Q: The target is Arabidopsis vesicle-fusing ATPase: MAGARSKADVTSPLRYDERLRILEAATEKMRKEGALDSNLNLGVIASRTVNYDRPELELLVRLAQGNALSTQLLRKRGDPTTEGLKLTIGDFTSAMVDVKPASENESSSSSP

The starting nanobody, numbered sequentially along its chain, is: EVQLVESGGGLVQAGGSLRLSCVASGITVKDDAMAWYRQPPGNERDWVATIVLGRIFYADSVKGRFTVSRDNAKNTLYLQMNSLEPEDTATYYCWDAFDNIWGQGTLVTVSS

Here is the predicted structure of the unmutated complex.
Amino acid sequence: MAGARSKADVTSPLRYDERLRILEAATEKMRKEGALDSNLNLGVIASRTVNYDRPELELLVRLAQGNALSTQLLRKRGDPTTEGLKLTIGDFTSAMVDVKPASENESSSSSP
Amino acid sequence: EVQLVESGGGLVQAGGSLRLSCVASGITVKDDAMAWYRQPPGNERDWVATIVLGRIFYADSVKGRFTVSRDNAKNTLYLQMNSLEPEDTATYYCWDAFDNIWGQGTLVTVSS
Repeated sequence: MAGARSKADVTSPLRYDERLRILEAATEKMRKEGALDSNLNLGVIASRTVNYDRPELELLVRLAQGNALSTQLLRKRGDPTTEGLKLTIGDFTSAMVDVKPASENESSSSSP
Repeated sequence: EVQLVESGGGLVQAGGSLRLSCVASGITVKDDAMAWYRQPPGNERDWVATIVLGRIFYADSVKGRFTVSRDNAKNTLYLQMNSLEPEDTATYYCWDAFDNIWGQGTLVTVSS
């Protein structure tokens, strides 16, 4: 793998291994806290996120976390703790509905 | 890196209204899970309200009186407090669930 950027920065599609590393980094804190469902395979998420760039993948993880927390709040009613929170593939699938890959656009947007 | 700064607290008479602000940096309020908590003098911190992916949850004690909203252009979370009662007296904190970051708090005193 070439260094941090092998071709162009925001206009080139990330490779599978690059997307996987981004997903791993973005979920590292949750993994250490035991908050990833045992059936969650980030490799599967990476394979389903072709054409996502780094900001989109990071947003995807945060929205997936939000889906998981919202589900927990509905069941427990009350304090929004992360205790017992499990991030699932379903949370990611739902988040993909809300996050669109930049490849459908000219990549002229530089949204944070 | 992530910072939350609350403001808008002060002295208000019972029955009055007050709006608190939580200005965020290092995160995007729209895409995060955020909450308001309060700590009455000499007591533990109590949950007030949470916003996750546009969904808002309230503690029973504040339902119908408090409203959470946000201004995405200012990256700011609000707590509108109406029909205030002396038991609402507390230091109010803004919390970012995903990074586990608290603001400094803003004091609200409700006099009868």

A: All structures and binding effects here are computed rather than measured, and they may be mistaken.

Q: The first candidate is F98D, in the nanobody's CDR3. F98 rests against the target's R62 and Q65. What happens?

A: The edit is computed to be unfavorable, so the starting design remains the current lead. No reliable binding pose emerges. Aspartate could in principle pair with arginine, but that apparently cannot replace a broad ring lying against the helix.

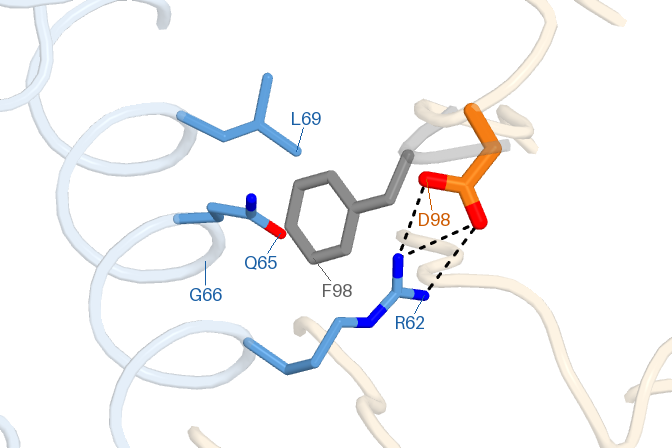
F98D near the target's R62, Q65, G66 and L69, with the old side chain gray, the new one orange and target residues blue. Dashes in these pictures mark polar contacts in a single prediction; the description keeps to bonds found in a majority of the models.

Q: What about F57T in CDR2, where the phenylalanine covers the target's L73 and L74?

A: It underperforms in silico and is dropped. Its placement on the target is uncertain. Threonine is probably too short and polar to shield two leucines from water.

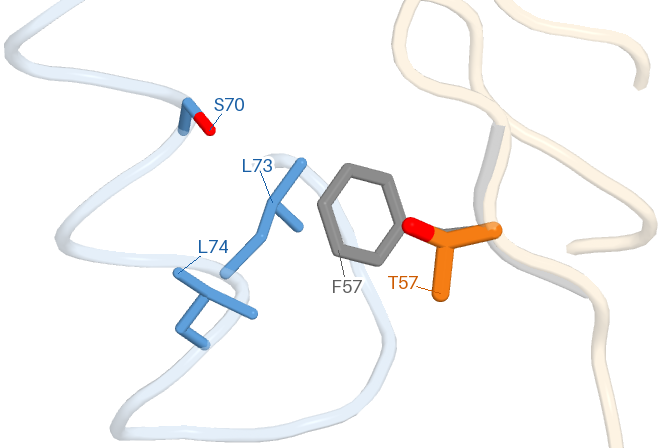
F57T, laid onto the earlier design's pose, with the target's S70, L73 and L74.

Q: A35 in CDR1 only grazes the target's P80. How does A35V fare?

A: It is predicted to be tolerated, with no gain, so the current lead stands. Valine makes no consistent target contact, and the binder's W95 comes off P80. The added bulk seems to find nothing useful to cover.

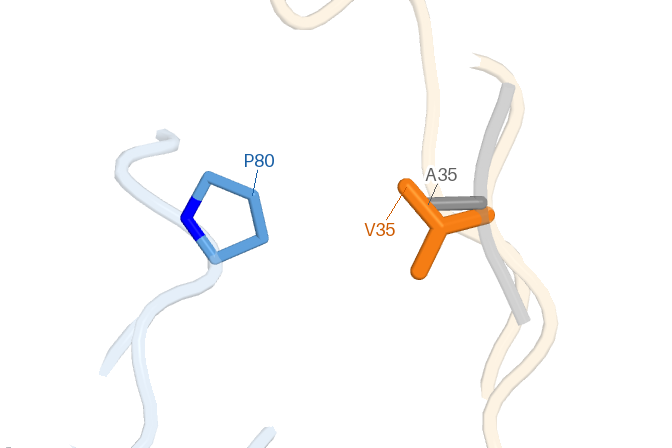
A35V beside the target's P80.

Q: D32, also in CDR1, has no lasting contact with the target. What does D32Y do?

A: The modelled interaction is essentially unchanged, and the edit is not kept. Tyrosine lies against the target's R62 and hydrogen-bonds to it, while the binder's W47 picks up the target's L73. These new contacts do not explain the flat result.

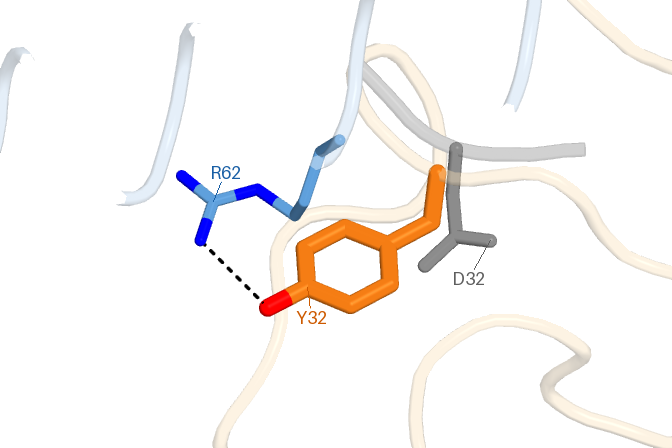
D32Y with the target's R62.

Q: N100Q lengthens a CDR3 residue that brushes the target's K29. What is the effect?

A: It is computed to be neutral and is left behind. Glutamine hydrogen-bonds to the target's E33, and the binder's W95 shifts from the target's P80 to T82. The new bond may add little because both partners could bond to water instead.

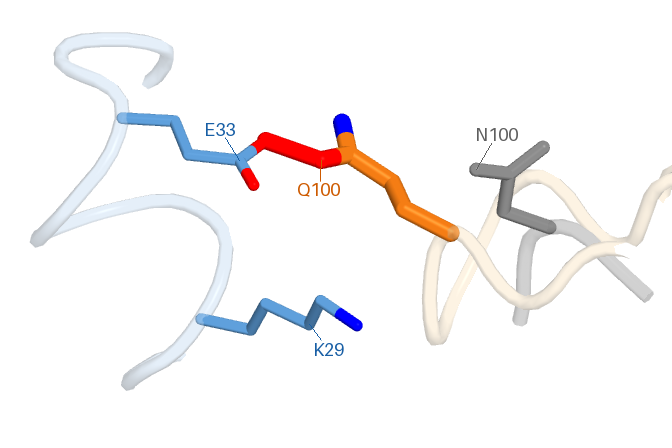
N100Q with the target's K29 and E33.

Q: F98Q puts an amide where the ring meets the target's R62 and Q65. How does it compare?

A: The modelled interaction gets weaker, so F98 stays. The pose is too doubtful to read contacts from. Glutamine is uncharged and longer than aspartate, which suggests that the missing ring matters more than aspartate's charge did.

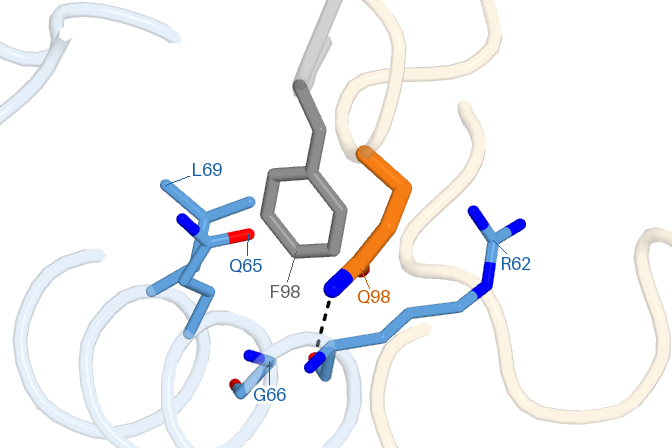
F98Q among the target's R62, Q65, G66 and L69.

Q: In the current lead, W95 at the base of CDR3 sits against the target's P80. And with W95F?

A: The swap is predicted to be tolerated, though it offers no reason to change the current lead. The smaller ring has no stable hold on the target, so the tryptophan's contact with P80 looks dispensable.

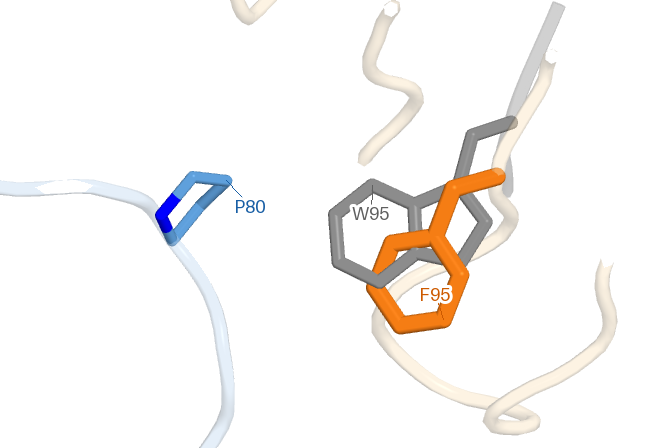
W95F near the target's P80.

Q: V52 in CDR2 nestles against the target's G66, L69 and S70. What comes of V52L?

A: This edit is predicted to be damaging and is discarded. The candidate has no dependable pose. Glycine and serine let a partner come very close to the helix, and the longer leucine may crowd a spot that valine already fills.

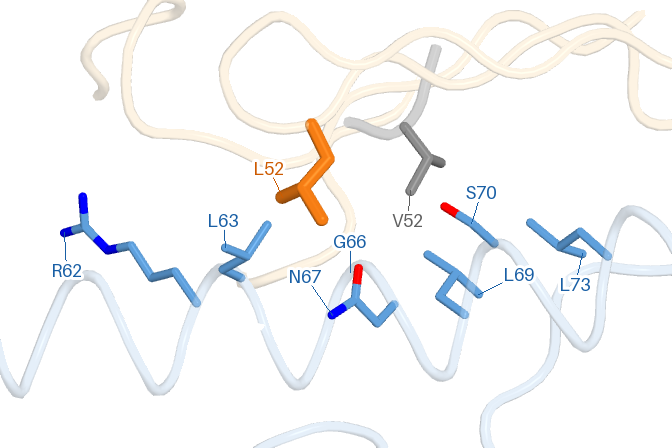
V52L with the target's R62, L63, G66, N67, L69, S70 and L73.

Q: How about F98P, again at the residue facing the target's R62 and Q65?

A: It underperforms the current lead in silico, and the starting sequence stays. The binding arrangement is again uncertain. Like the other replacements, proline gives up the aromatic surface, and its constrained backbone may also reshape CDR3.

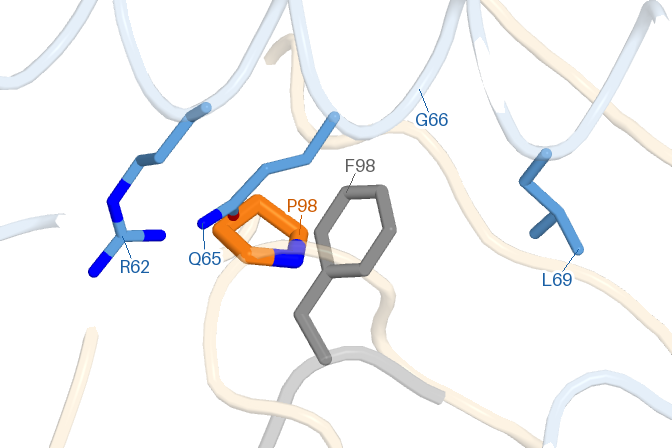
F98P beside the target's R62, Q65, G66 and L69.

Q: Its neighbor A97 makes only glancing contact with the target's L69 and T82. What does A97F do?

A: It is computed to be strongly favorable and becomes the current lead. The ring packs against the target's L69, P80, T81, T82 and L85, probably filling a largely nonpolar hollow between helix and loop that alanine left open.

The surroundings adjust too. The binder's D32 now meets the target's R62, and F98 reaches the target's L69. Meanwhile, the binder's Y37 and W95 leave the target's P80, and L53 leaves the target's L63.

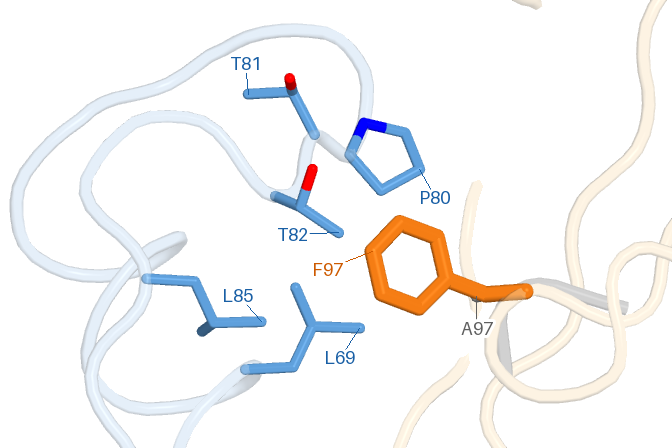
A97F with the target's L69, P80, T81, T82 and L85.

Q: With A97F in place, D32 lies against the target's R62 and forms a salt bridge with it. How does D32Y fare on this background?

A: The modelled interaction gets much weaker, so D32 is retained. Tyrosine still touches R62 but cannot pair with its charge. The binder's F97 also loses the target's P80 and T81, and R55 loses the target's L74. The same edit was probably harmless earlier because D32 then had no salt bridge to give up.

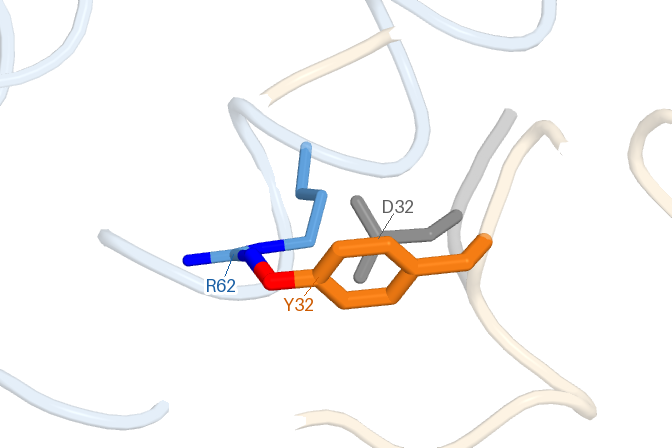
D32Y on the A97F background, with the target's R62.

Q: Next door, D31 packs against the target's L59 and L63. D31E keeps the charge and adds one carbon. What is the outcome?

A: It is predicted to be severely damaging, and the current lead holds. Glutamate only skims L59. The binder's D32, R55 and F97 lose their packing on the target's R62, L74 and P80, respectively. Its Y37, L53 and F98 gain the target's P80, L63 and R62, apparently without compensating. The extra length may disturb a close CDR1 fit and shift the whole nanobody.

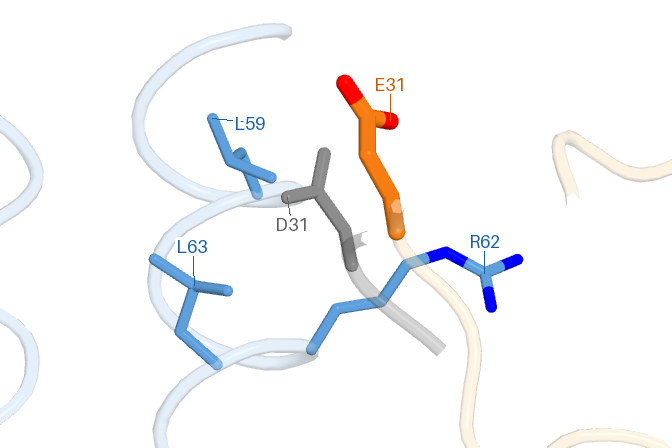
D31E with the target's L59, R62 and L63.

Q: F97 contacts the target's L69, P80, T81, T82 and L85. What happens with F97T?

A: The edit is computed to be unfavorable, so F97 stays. Threonine barely reaches L69 and T82, much as alanine did. The binder's L53 regains the target's L63, while W47 loses the target's D79. Both small residues point to the hollow needing a large side chain.

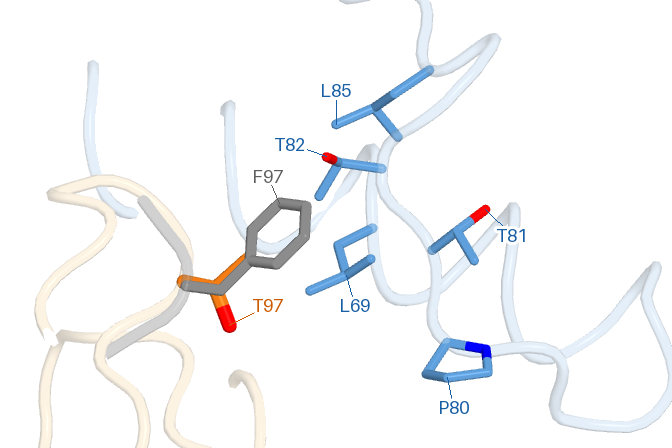
F97T with the target's L69, P80, T81, T82 and L85.

Q: In the current lead, F98 rests on the target's Q65 and L69. How does F98L compare?

A: It underperforms in silico by a wide margin and is set aside. Leucine packs on the target's R62 and Q65 but no longer on L69. Hydrophobic character alone seems insufficient. Across the replacements tried here, the likeliest requirement is the ring's size and flat shape.

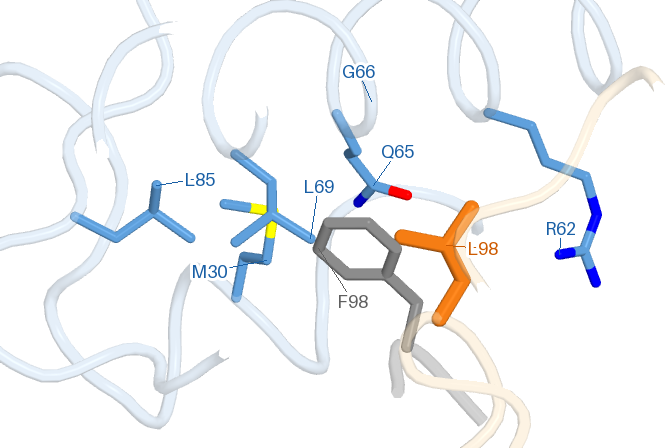
F98L among the target's M30, R62, Q65, G66, L69 and L85.

Q: T50 in CDR2 touches the target's L73. What about T50W?

A: This edit is computed to be highly unfavorable, leaving the current lead as it is. Tryptophan spreads over the target's L69, L73 and P80, and the binder's L53 and F98 gain the target's L63 and R62. However, the binder's D31, D32 and W47 lose their packing on the target's L59, R62 and P80, respectively. The large ring may act as a wedge, making contacts of its own while displacing more useful ones.

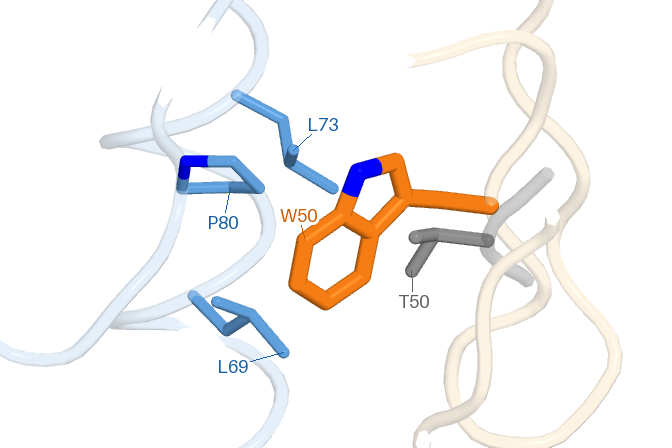
T50W with the target's L69, L73 and P80.

Q: L53, also in CDR2, lies against the target's G66 and N67. What does L53R do?

A: It is predicted to be advantageous and becomes the current lead. Arginine keeps both contacts, adds the target's L63, hydrogen-bonds to N67 and forms a salt bridge with the target's D98. Its long stem likely does leucine's packing job while its charged tip reaches polar partners that leucine cannot use.

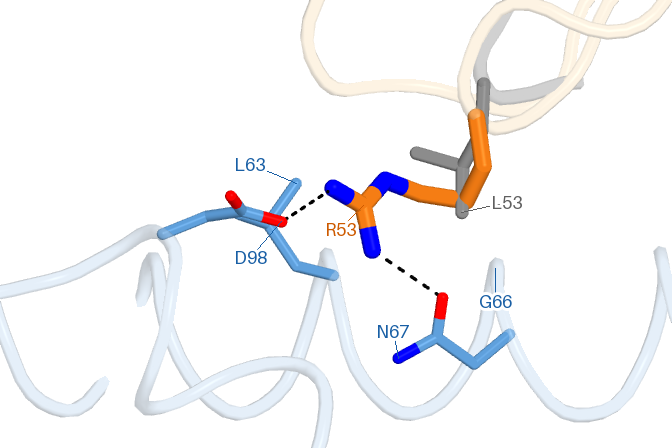
L53R with the target's L63, G66, N67 and D98.

Q: Which design comes out best overall?

A: The one carrying A97F+L53R, which far outperforms the starting nanobody in silico and has a confidently predicted interface. Its sequence is: EVQLVESGGGLVQAGGSLRLSCVASGITVKDDAMAWYRQPPGNERDWVATIVRGRIFYADSVKGRFTVSRDNAKNTLYLQMNSLEPEDTATYYCWDFFDNIWGQGTLVTVSS

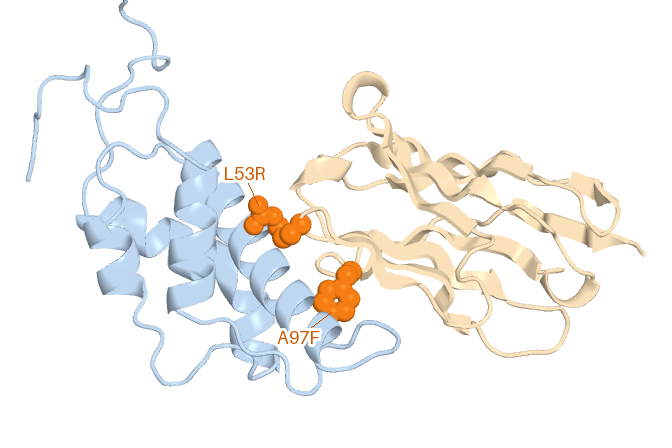
The whole final complex, target pale blue and binder pale orange, with the side chains that differ from the start as orange spheres.

Q: What does this target want from a binder?

A: The predictions favor aromatic rings at three binder positions. F97 fills the space between the target's L69 and its P80 to L85 loop. F98 covers the target's M30, Q65, G66 and L69, with a backbone hydrogen bond to K29. F57 shields the target's L73 and L74. The framework's Y37 and W47 also rest on the target loop around D79, though neither was varied.

Around that packing, they favor matched charges: the binder's D32 and D99 against the target's R62, and R53 against the target's D98. Where the fit appears close, they favor compact side chains, namely the binder's D31, T50 and V52.

The changes to avoid are enlarging those compact residues, shrinking the three rings and removing D32's charge once it is paired. The edits at binder positions 35, 95 and 100 make little predicted difference. Extra contacts appear to help only when the rest of the interface can keep its fit.